# Fitting an antibody Fv to a DUF1641 protein

A lone tryptophan, set in a helix near the start of the chain, marked the binding site on the target, a DUF1641 domain-containing protein from Enterobacterales. The site also offered methionines, leucines and many acidic side chains. The binder was an antibody Fv, and a script chose substitutions to make in the incumbent, the best design so far. Every structure was a computer model, and every effect on binding was predicted from those models rather than measured.

Target: MPAADIDVMWTKLLKEDAGSRKMILEEIHELIRDGEIETAKGMLRTLIKVTCGFPAISNEVGRNSKSIMRMLSPDTDPGVKAFMAVVKAAERQSLKML

Starting design: VH: DVKLVESGGGLVKPGGSLKLSCAASGFTVSTYLMSWVRQTPEKRLEWVAIILITDSLQYYSDSVKGRFTISRDNAKNTLYLQMSSLKSEDTAMYYCTRGHPKRPFQPLFAYWGQGTSVTVSS VL: DIQMTQSPASLSASVGETVTITCRASGNIYNYLAWYQQKQGKSPQLLVYNAKTLEDGVPSRFSGSGSGTQYSLKINSLQPEDFGSYYCQHNYQTPLTFGGGTKLEIK

Computed backbone of the complex, before any changes:
């Protein structure tokens, strides 16, 4: 079974509804503002995995998919510029899905 | 103020059925994650079912899957749990719960009703 | 499935003491961890979510900490109203599972 059941729960909604993609992006930003970075990573991994995929993020930010996945893994401390570049790429890629 | 009032519990024989209701006020049930959580006589808490905010997608714990159905009636602002093929291990206090307004994409149990008791016994 | 191991199962303490309750998850839950308080004869109430964020109205003597698989709830300077049962719960994936609970008793 896939490791992230939150991914499975939201998959259909996030794939099919642009409003829901906007809402989860707003929650990710709120988590970052609240300093809840570990939970922000988890929600960002979910959004990428069920919408645009890591290859799309990789192409946009110029980092390989394994590096991006490691950046979003538990207890890593990515640089702020690199982390926010992934956040912005996820926003652009997930919102351009129809 | 947010208020959740459960009803419909009672004593039922194994194999029987019950339908639990949760009347909500102070918010619209269709705009939040809504869940049922039960507390066994041993005081363990167990998640039972959750209904999502948009496509009416539902998920169930393995112990109730295929026997219980979560649903809501937006006109009555009410959440339901239809319980069938009841077993003695379903004996519990059943709580209706609502998600957190600041975390719409997290299955959190931010508000709880007072609970309704279900006893499954011969 | 992610299982939550909560300890201790029961704890006796006096008003004014500081206590710590711990939960261990069988896999990483990305701080998707909530704490609930249940007073005798009442429904559970949310205290902490996302491991560290206090629910509105919860006194600052409560604090949550941890990451990865290890989490704690600390109650500084216990008050009479703090006695009861405490549960952790992860909300990272289904099934949503609770720890076994900690009964916090006076004395």
């Amino acid at each position: 079974m896939p490791a992230a059941d939150i991914d499975v729960m939201w998959t259909k909604l996030l794939k099919e509804d642009a409003g829901s993609r906007k809402m989860i992006l707003e929650e990710i930003h709120e988590l970052i503002r609240d300093g809840e970075i570990e939970t922000a990573k988890g929600m960002l991994r979910t959004l990428i995995k069920v919408t645009c995929g890591f290859p799309a993020i990789s192409n946009e930010v110029g980092r390989n998919s394994k590096s991006i996945m490691r950046m979003l893994s538990p207890d890593t401390d990515p640089g702020v510029k690199a982390f926010m570049a992934v956040v912005k790429a996820a926003e652009r890629q997930s919102l351009k899905m129809l | 103020d947010v208020k959740l009032v459960e009803s419909g519990g009672g004593l039922v024989k194994p194999g029987g059925s019950l339908k639990l209701s949760c009347a909500a006020s102070g918010f619209t049930v269709s705009t939040y994650l809504m869940s049922w959580v039960r507390q066994t006589p041993e005081k363990r808490l167990e998640w039972v079912a959750i209904i999502l905010i948009t496509d009416s997608l539902q998920y169930y714990s393995d112990s109730v899957k295929g026997r219980f159905t979560i649903s809501r009636d937006n006109a009555k602002n009410t959440l339901y749990l239809q319980m069938s093929s009841l077993k003695s291990e379903d004996t519990a206090m059943y709580y209706c719960t609502r998600g957190h307004p600041k975390r719409p994409f997290q299955p959190l149990f931010a508000y709880w009703g007072q609970g309704t008791s279900v006893t499954v016994s011969s | 499935d992610i299982q939550m191991t909560q300890s201790p199962a029961s704890l006796s303490a006096s008003v004014g003491e500081t206590v710590t309750i711990t939960c261990r998850a069988s896999g990483n839950i990305y701080n998707y961890l909530a704490w609930y308080q249940q007073k005798q004869g009442k429904s559970p109430q949310l205290l902490v979510y996302n491991a560290k964020t206090l629910e509105d109205g919860v006194p600052s003597r409560f604090s949550g900490s941890g990451s990865g698989t290890q989490y704690s709830l600390k109650i500084n300077s216990l008050q009479p109203e703090d006695f009861g049962s405490y549960y952790c719960q992860h909300n990272y994936q289904t099934p949503l599972t609770f720890g076994g609970g900690t009964k916090l008793e006076i004395k």

Numbering ran sequentially along each chain, following no antibody scheme.

## 1. Heavy-chain Leu57Tyr / light-chain Tyr30Phe

Heavy-chain Leu57 rested against target Lys12. Light-chain Tyr30 lay among target Glu38, Lys41, Gly42, Arg45 and Pro74, hydrogen-bonding to Arg45 and the backbones of Thr39 and Leu72. Under these substitutions, the interface was predicted to become stronger, and the mutant became the incumbent.

Tyr57 added contact with target Leu13 and a hydrogen bond to Glu16. Phe30 kept most of the packing and the Thr39 bond but lost the other hydrogen bonds. The longer reach of Tyr57 may have helped, although neither substitution was tested alone.

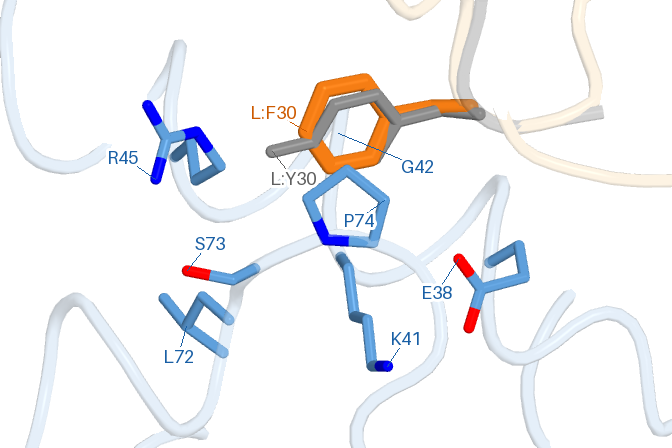
Light-chain Tyr30Phe, old side chain gray and new orange, with target residues including Lys41, Arg45 and Pro74 in blue. Only one of the repeated predictions is pictured each time, with dashes for its possible hydrogen bonds; the discussion ignores those that don't recur across predictions.

## 2. Heavy-chain Leu52Phe / light-chain Tyr32Lys

Heavy-chain Leu52 touched target Met9 and Trp10, while light-chain Tyr32 leaned on target Thr39 and Met43 and hydrogen-bonded to their backbones. The predicted effect was weaker binding, so the incumbent stayed.

Phe52 met target Trp10 and Leu13. Lys32 kept its neighbors without the hydrogen bonds. A charge beside the target's nonpolar Met43 may have been costly, but the substitutions' effects could not be separated.

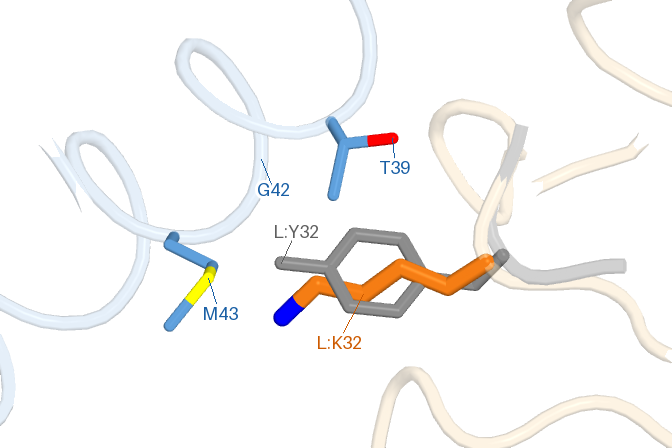
Light-chain Tyr32Lys beside target Thr39, Gly42 and Met43.

## 3. Heavy-chain Phe105Lys / light-chain Phe30Leu

Heavy-chain Phe105, in CDR-H3, nestled among target Trp10, Ser20, Met23, Ile24 and Met43. Light-chain Phe30 covered target Lys41, Gly42, Arg45 and Pro74. With both substitutions in place, predicted binding fell sharply, and the mutant was dropped.

No reliable bound arrangement emerged. Burying lysine in a hydrophobic pocket was a plausible cause, since stripping water from a charge is expensive, but Leu30 could have contributed.

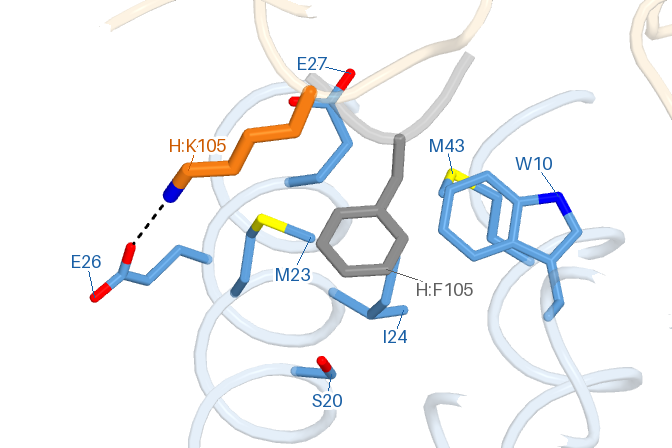
Heavy-chain Phe105Lys with target residues including Trp10, Met23, Ile24 and Met43.

## 4. Heavy-chain Ile50Tyr

Heavy-chain Ile50, in CDR-H2, sat against target Met9. Under Ile50Tyr, the modelled interface became weaker, and isoleucine was kept.

Tyr50 only grazed that methionine, and heavy-chain Leu33, Leu52 and Pro104 lost touch with target Trp10, Met9 and Glu27, respectively. The ring was probably too bulky here and disturbed the surrounding fit.

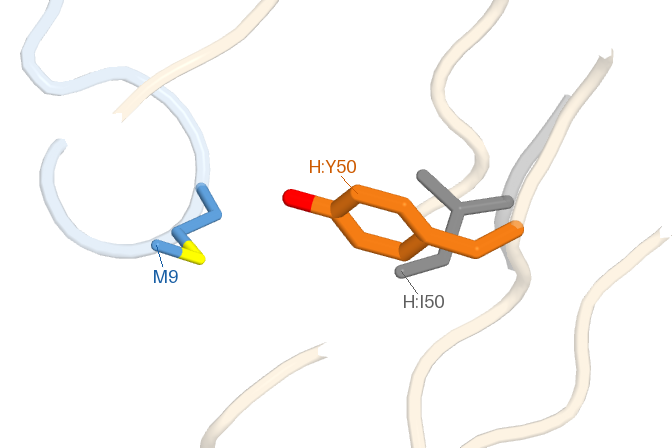
Heavy-chain Ile50Tyr next to target Met9.

## 5. Heavy-chain Leu33Glu/Tyr57Arg / light-chain Tyr92Asp

Heavy-chain Leu33 touched target Trp10, and heavy-chain Tyr57 engaged target Lys12, Leu13 and Glu16. Light-chain Tyr92 brushed target Asp7 and Gly42. The expected effect was much weaker binding, and the incumbent stood.

The mutant could not be placed with confidence. Each new charge had a possible liability: glutamate near the target's Trp10, arginine near its Lys12, and aspartate near its Asp7.

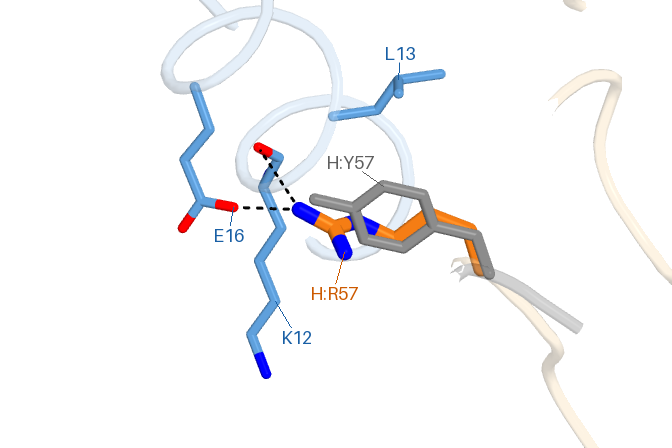
Heavy-chain Tyr57Arg with target Lys12, Leu13 and Glu16.

## 6. Heavy-chain Tyr57His / light-chain Asn50Val

Heavy-chain Tyr57 lay on target Lys12 and Leu13 and hydrogen-bonded to Glu16. Light-chain Asn50 skimmed target Leu31, Glu36 and Thr39. With this pair in place, computed binding fell steeply, and neither was kept.

His57 preserved the tyrosine's contacts, Val50 settled against target Glu36 and Thr39, and heavy-chain Arg103 gained a salt bridge to target Glu30. These contacts did not explain the loss.

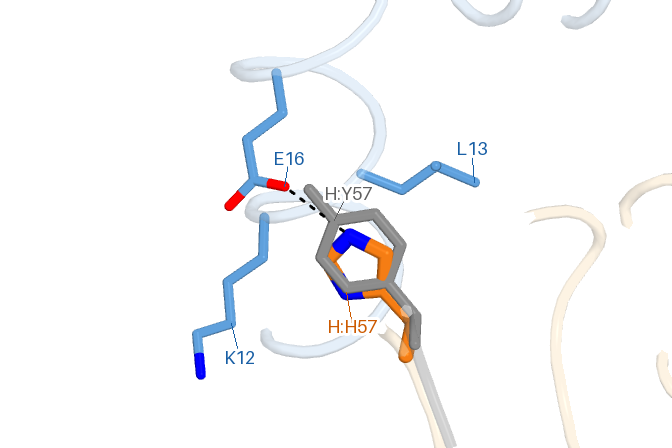
Heavy-chain Tyr57His beside target Lys12, Leu13 and Glu16.

## 7. Heavy-chain Arg103Leu

Heavy-chain Arg103 stretched along target Glu27 and Leu31 and formed a salt bridge with Asp34. Under Arg103Leu, the interface was predicted to become far weaker, so arginine stayed.

Leucine kept the packing but lost the salt bridge, and light-chain contacts with target Lys41, Gly42 and Pro74 also thinned. This suggested that the acidic patch needed a positive partner as well as a covering surface.

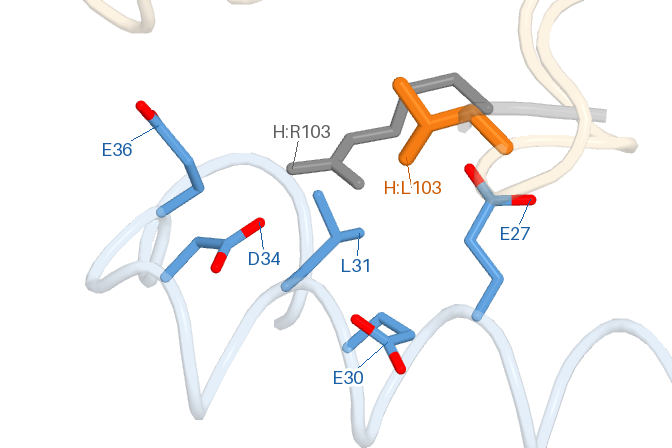
Heavy-chain Arg103Leu among target Glu27, Glu30, Leu31, Asp34 and Glu36.

## 8. Heavy-chain Leu33Pro/Tyr57Phe

Heavy-chain Leu33 met target Trp10, while heavy-chain Tyr57 covered target Lys12 and Leu13 and bonded to Glu16. The computed effect was weaker binding, and the mutant was set aside.

Pro33 made no lasting contact. Phe57 kept its neighbors but had no hydroxyl to offer target Glu16, and heavy-chain Phe105 lost target Met43. Either proline's constraint on CDR-H1 or the less polar ring might have been responsible.

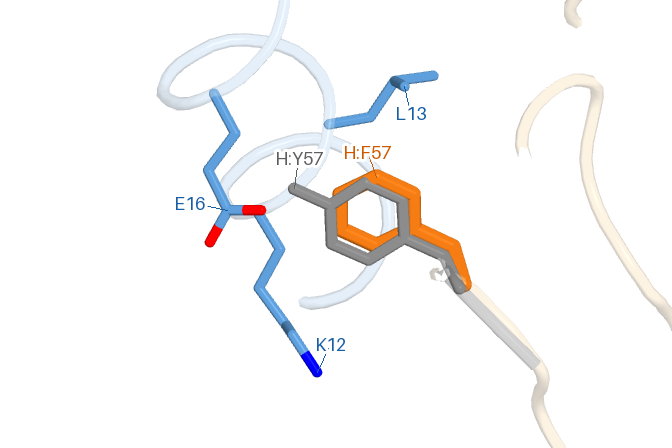
Heavy-chain Tyr57Phe with target Lys12, Leu13 and Glu16.

## 9. Light-chain Thr53Lys/Tyr92Glu

Light-chain Thr53 hydrogen-bonded to target Glu36, and light-chain Tyr92 just reached target Asp7 and Gly42. With both replaced, predicted binding fell, leaving the incumbent unchanged.

Lys53 scarcely reached target Glu36 despite their opposite charges, and Glu92 only brushed target Ile6. The lost hydrogen bond and the added acid near target Asp7 were both plausible costs.

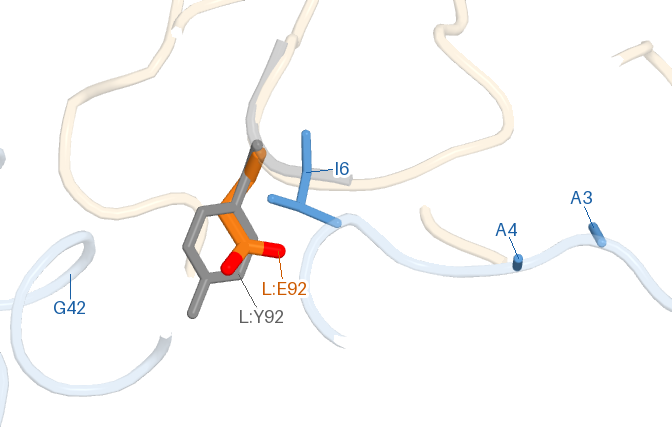
Light-chain Tyr92Glu with target Ala3, Ala4, Ile6 and Gly42.

## 10. Light-chain Phe30Lys/Asn50Tyr/Gln93His

Light-chain Phe30 rested on target Lys41, Gly42, Arg45 and Pro74. Light-chain Asn50 grazed target Leu31, Glu36 and Thr39, and light-chain Gln93 touched target Asp7. Under these substitutions, the interface was expected to become much weaker, and none was retained.

The models gave no dependable complex. Lys30 may have been repelled by the target's Lys41 and Arg45, or Tyr50 may have crowded the interface.

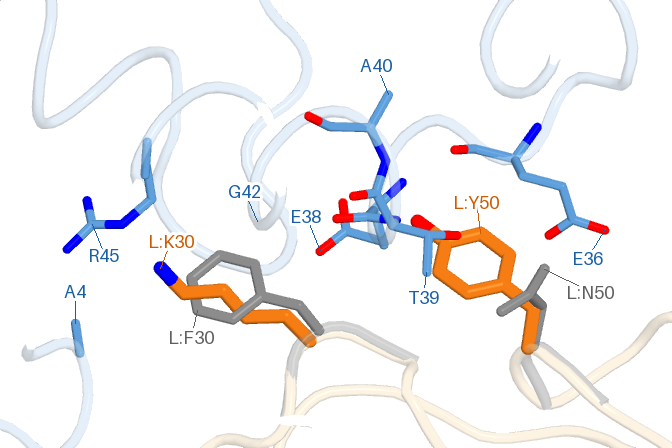
Light-chain Phe30Lys/Asn50Tyr laid onto the incumbent's pose, with target residues including Glu36, Thr39 and Arg45.

## 11. Heavy-chain Arg103Phe

Heavy-chain Arg103 still lay along target Glu27 and Leu31, paired with Asp34. The predicted effect of Arg103Phe was far weaker binding, and arginine remained.

The ring covered target Glu27, Glu30 and Leu31, while heavy-chain Lys102 picked up salt bridges to target Glu30 and Asp34. Together with the leucine mutant, this implied that the charge belonged at position 103, and that a neighboring lysine could not stand in.

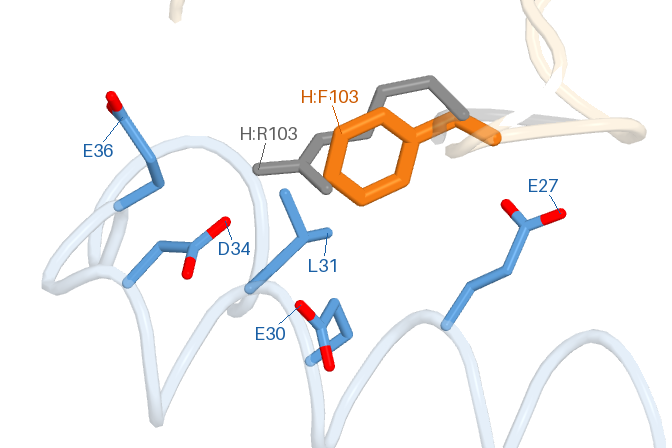
Heavy-chain Arg103Phe among target Glu27, Glu30, Leu31, Asp34 and Glu36.

## 12. Heavy-chain Thr54Asn/Tyr59Leu / light-chain Thr94Pro

Heavy-chain Thr54 skimmed target Leu13, and heavy-chain Tyr59 held target Met9 through packing and a hydrogen bond to its backbone. Light-chain Thr94 touched that methionine and hydrogen-bonded to target Asp7. With these substitutions in place, modelled binding fell, and the incumbent stayed.

Asn54 found no steady partner, Leu59 met target Asp5 and Met9, and Pro94 met target Asp5 and Ile6. Lost hydrogen bonding probably mattered, since leucine and proline lack hydroxyls and proline also lacks a backbone NH.

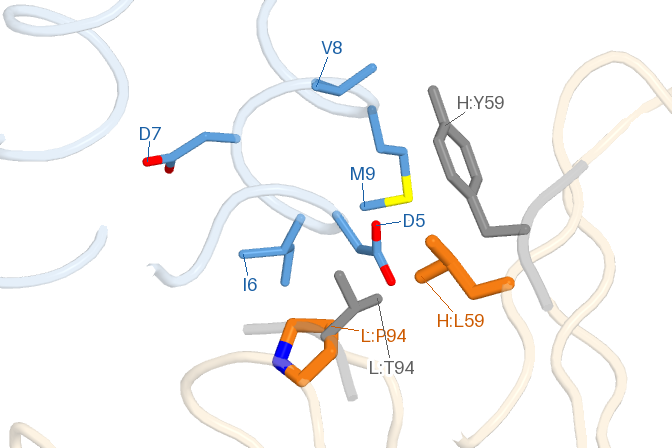
Light-chain Thr94Pro and heavy-chain Tyr59Leu along target Asp5 through Met9.

## 13. Light-chain Thr94Arg

Light-chain Thr94, in CDR-L3, touched target Met9 and bonded to Asp7 through both its backbone and side chain. Under Thr94Arg, the computed interface became far weaker, so threonine was kept.

Arg94 still met target Met9 but lost the Asp7 bonds and formed no salt bridge. The aspartate apparently suited a short, well-placed hydrogen-bond donor better than a long, oppositely charged side chain.

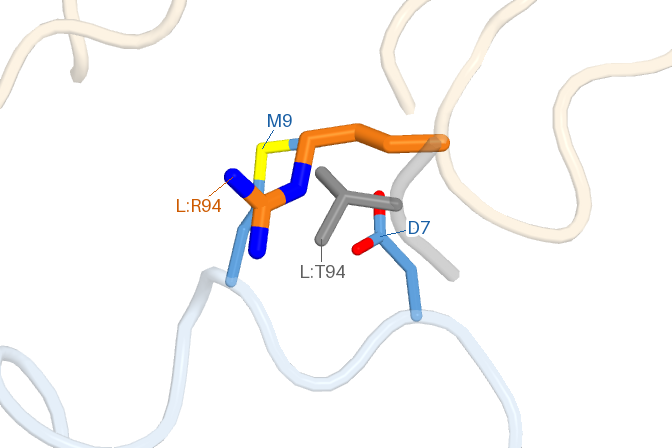
Light-chain Thr94Arg beside target Asp7 and Met9.

## 14. Heavy-chain Leu52Phe / light-chain Tyr32Gln/Thr53Asn

Heavy-chain Leu52 touched target Met9 and Trp10. Light-chain Tyr32 engaged target Thr39 and Met43, and light-chain Thr53 hydrogen-bonded to target Glu36. The predicted effect was stronger binding, and this mutant became the incumbent.

Phe52 lay against target Met9 and Leu13, Gln32 touched only target Thr39, and Asn53 preserved the bond to target Glu36. Heavy-chain Arg103 gained a salt bridge to that glutamate, while heavy-chain Tyr57 lost its bond to target Glu16. Because mutant 2 also carried Phe52, the light-chain differences probably separated their outcomes, perhaps because neutral glutamine fitted better than lysine.

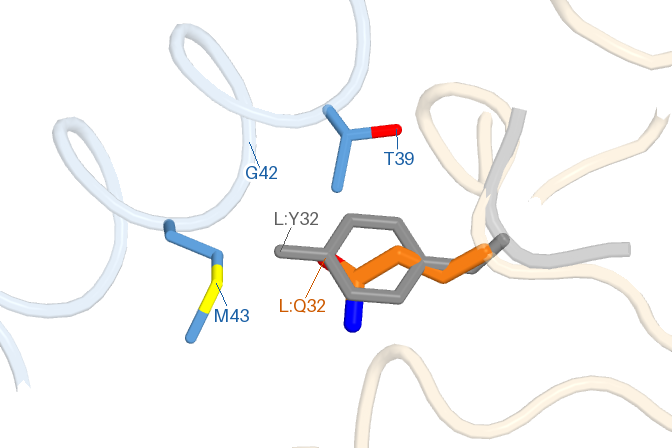
Light-chain Tyr32Gln beside target Thr39, Gly42 and Met43.

## 15. Heavy-chain Leu33His

In the new incumbent, heavy-chain Leu33 no longer touched the target consistently. With Leu33His in place, predicted binding rose, and the mutant took over as incumbent.

His33 had no steady target contact either. Heavy-chain Phe105 gained packing against target Glu27 and Met43 while leaving Ser20, and light-chain Phe30 and Gln32 released target Thr39. The benefit was presumably indirect, perhaps through a reseating of CDR-H3.

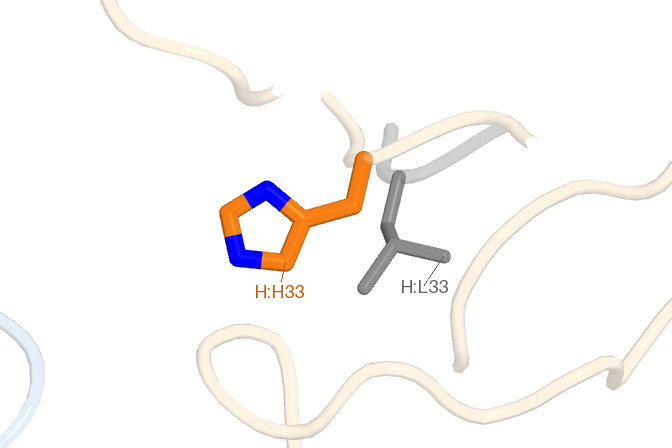
Heavy-chain Leu33His, with no target residue near enough to draw.

## 16. Heavy-chain Tyr59Asn/Arg103Thr/Gln106Glu

Heavy-chain Tyr59 covered target Val8 and Met9, and heavy-chain Arg103 formed salt bridges with target Asp34 and Glu36. Heavy-chain Gln106 hydrogen-bonded to target Glu27 and touched Met43. Under these substitutions, the interface was predicted to become much weaker, and the mutant was discarded.

Asn59 retained only target Met9, Thr103 lost the salt bridges, and Glu106 brought a negative charge close to target Glu27. A poorer electrostatic match to this acidic surface was the likely reason, though the blame could not be divided.

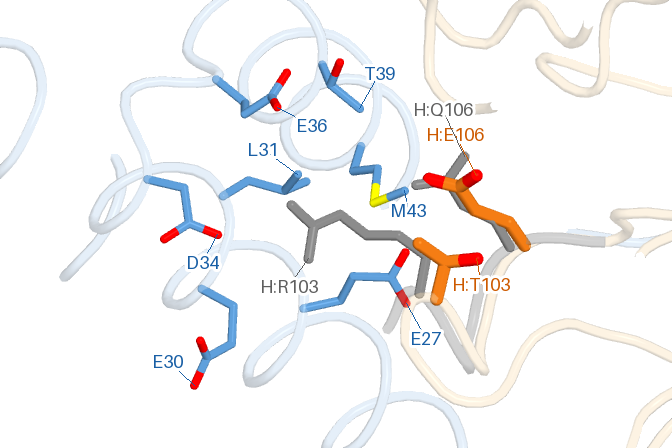
Heavy-chain Arg103Thr/Gln106Glu with target residues including Glu27, Asp34, Glu36 and Met43.

## 17. Heavy-chain Phe52Gln/Phe105Leu

Heavy-chain Phe52 touched target Met9 and Leu13, while heavy-chain Phe105 sat among target Trp10, Leu13, Leu14, Met23, Ile24, Glu27 and Met43. The expected effect was far weaker binding, and the incumbent held.

Gln52 reached only target Met9. Leu105 kept its backbone bond to target Glu27, but its packing shrank to Trp10, Met23 and Ile24. Removing both rings probably left the hydrophobic surface underfilled.

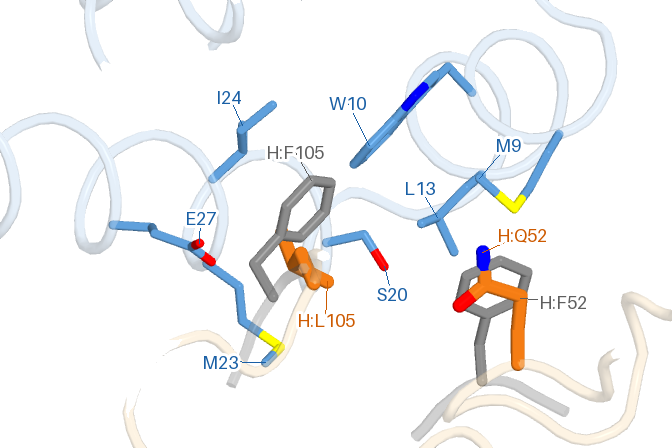
Heavy-chain Phe52Gln/Phe105Leu with target residues including Met9, Trp10, Leu13 and Met23.

## The final design

Mutant 15 was the best overall, with far stronger predicted binding than the start. It carried heavy-chain Leu33His/Leu52Phe/Leu57Tyr and light-chain Tyr30Phe/Tyr32Gln/Thr53Asn.

Final design: VH: DVKLVESGGGLVKPGGSLKLSCAASGFTVSTYHMSWVRQTPEKRLEWVAIIFITDSYQYYSDSVKGRFTISRDNAKNTLYLQMSSLKSEDTAMYYCTRGHPKRPFQPLFAYWGQGTSVTVSS VL: DIQMTQSPASLSASVGETVTITCRASGNIFNQLAWYQQKQGKSPQLLVYNAKNLEDGVPSRFSGSGSGTQYSLKINSLQPEDFGSYYCQHNYQTPLTFGGGTKLEIK

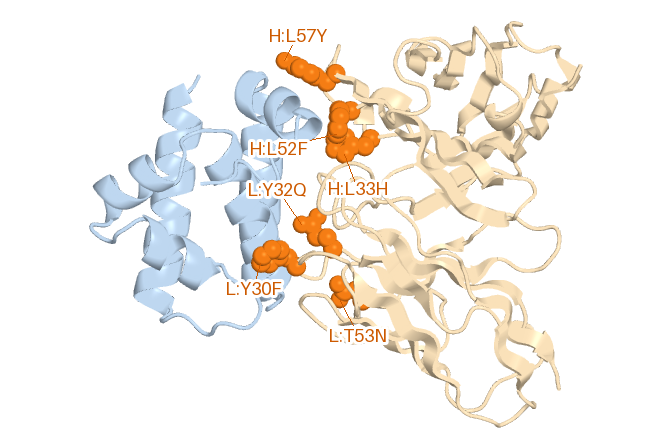
The whole final complex, target pale blue and binder pale orange, with side chains that differ from the start as orange spheres.

## What this target wanted from a binder

Single substitutions gave the clearest lessons. The predictions favored arginine at heavy-chain 103, facing target Asp34 and Glu36, and a small hydrogen-bonding threonine at light-chain 94, facing target Asp7. They preferred compact isoleucine to tyrosine at heavy-chain 50, and histidine to leucine at heavy-chain 33, despite its lack of steady target contact.

Combined substitutions gave softer evidence. The predictions favored aromatic rings at heavy-chain 105 in the target's Trp10 pocket, at heavy-chain 52, 57 and 59 along the target helix bearing Met9 and Leu13, and at light-chain 30 against target Arg45 and Pro74. Neutral polar side chains suited heavy-chain 106 and light-chain 32 and 53, opposite target Glu27, Thr39 and Glu36, respectively.

The predictions disfavored replacing those rings with smaller or charged groups, setting acids beside the target's acids, and removing the charge at heavy-chain 103. Even on this acidic site, they went against trading an established hydrogen bond for a lysine or arginine that formed no salt bridge.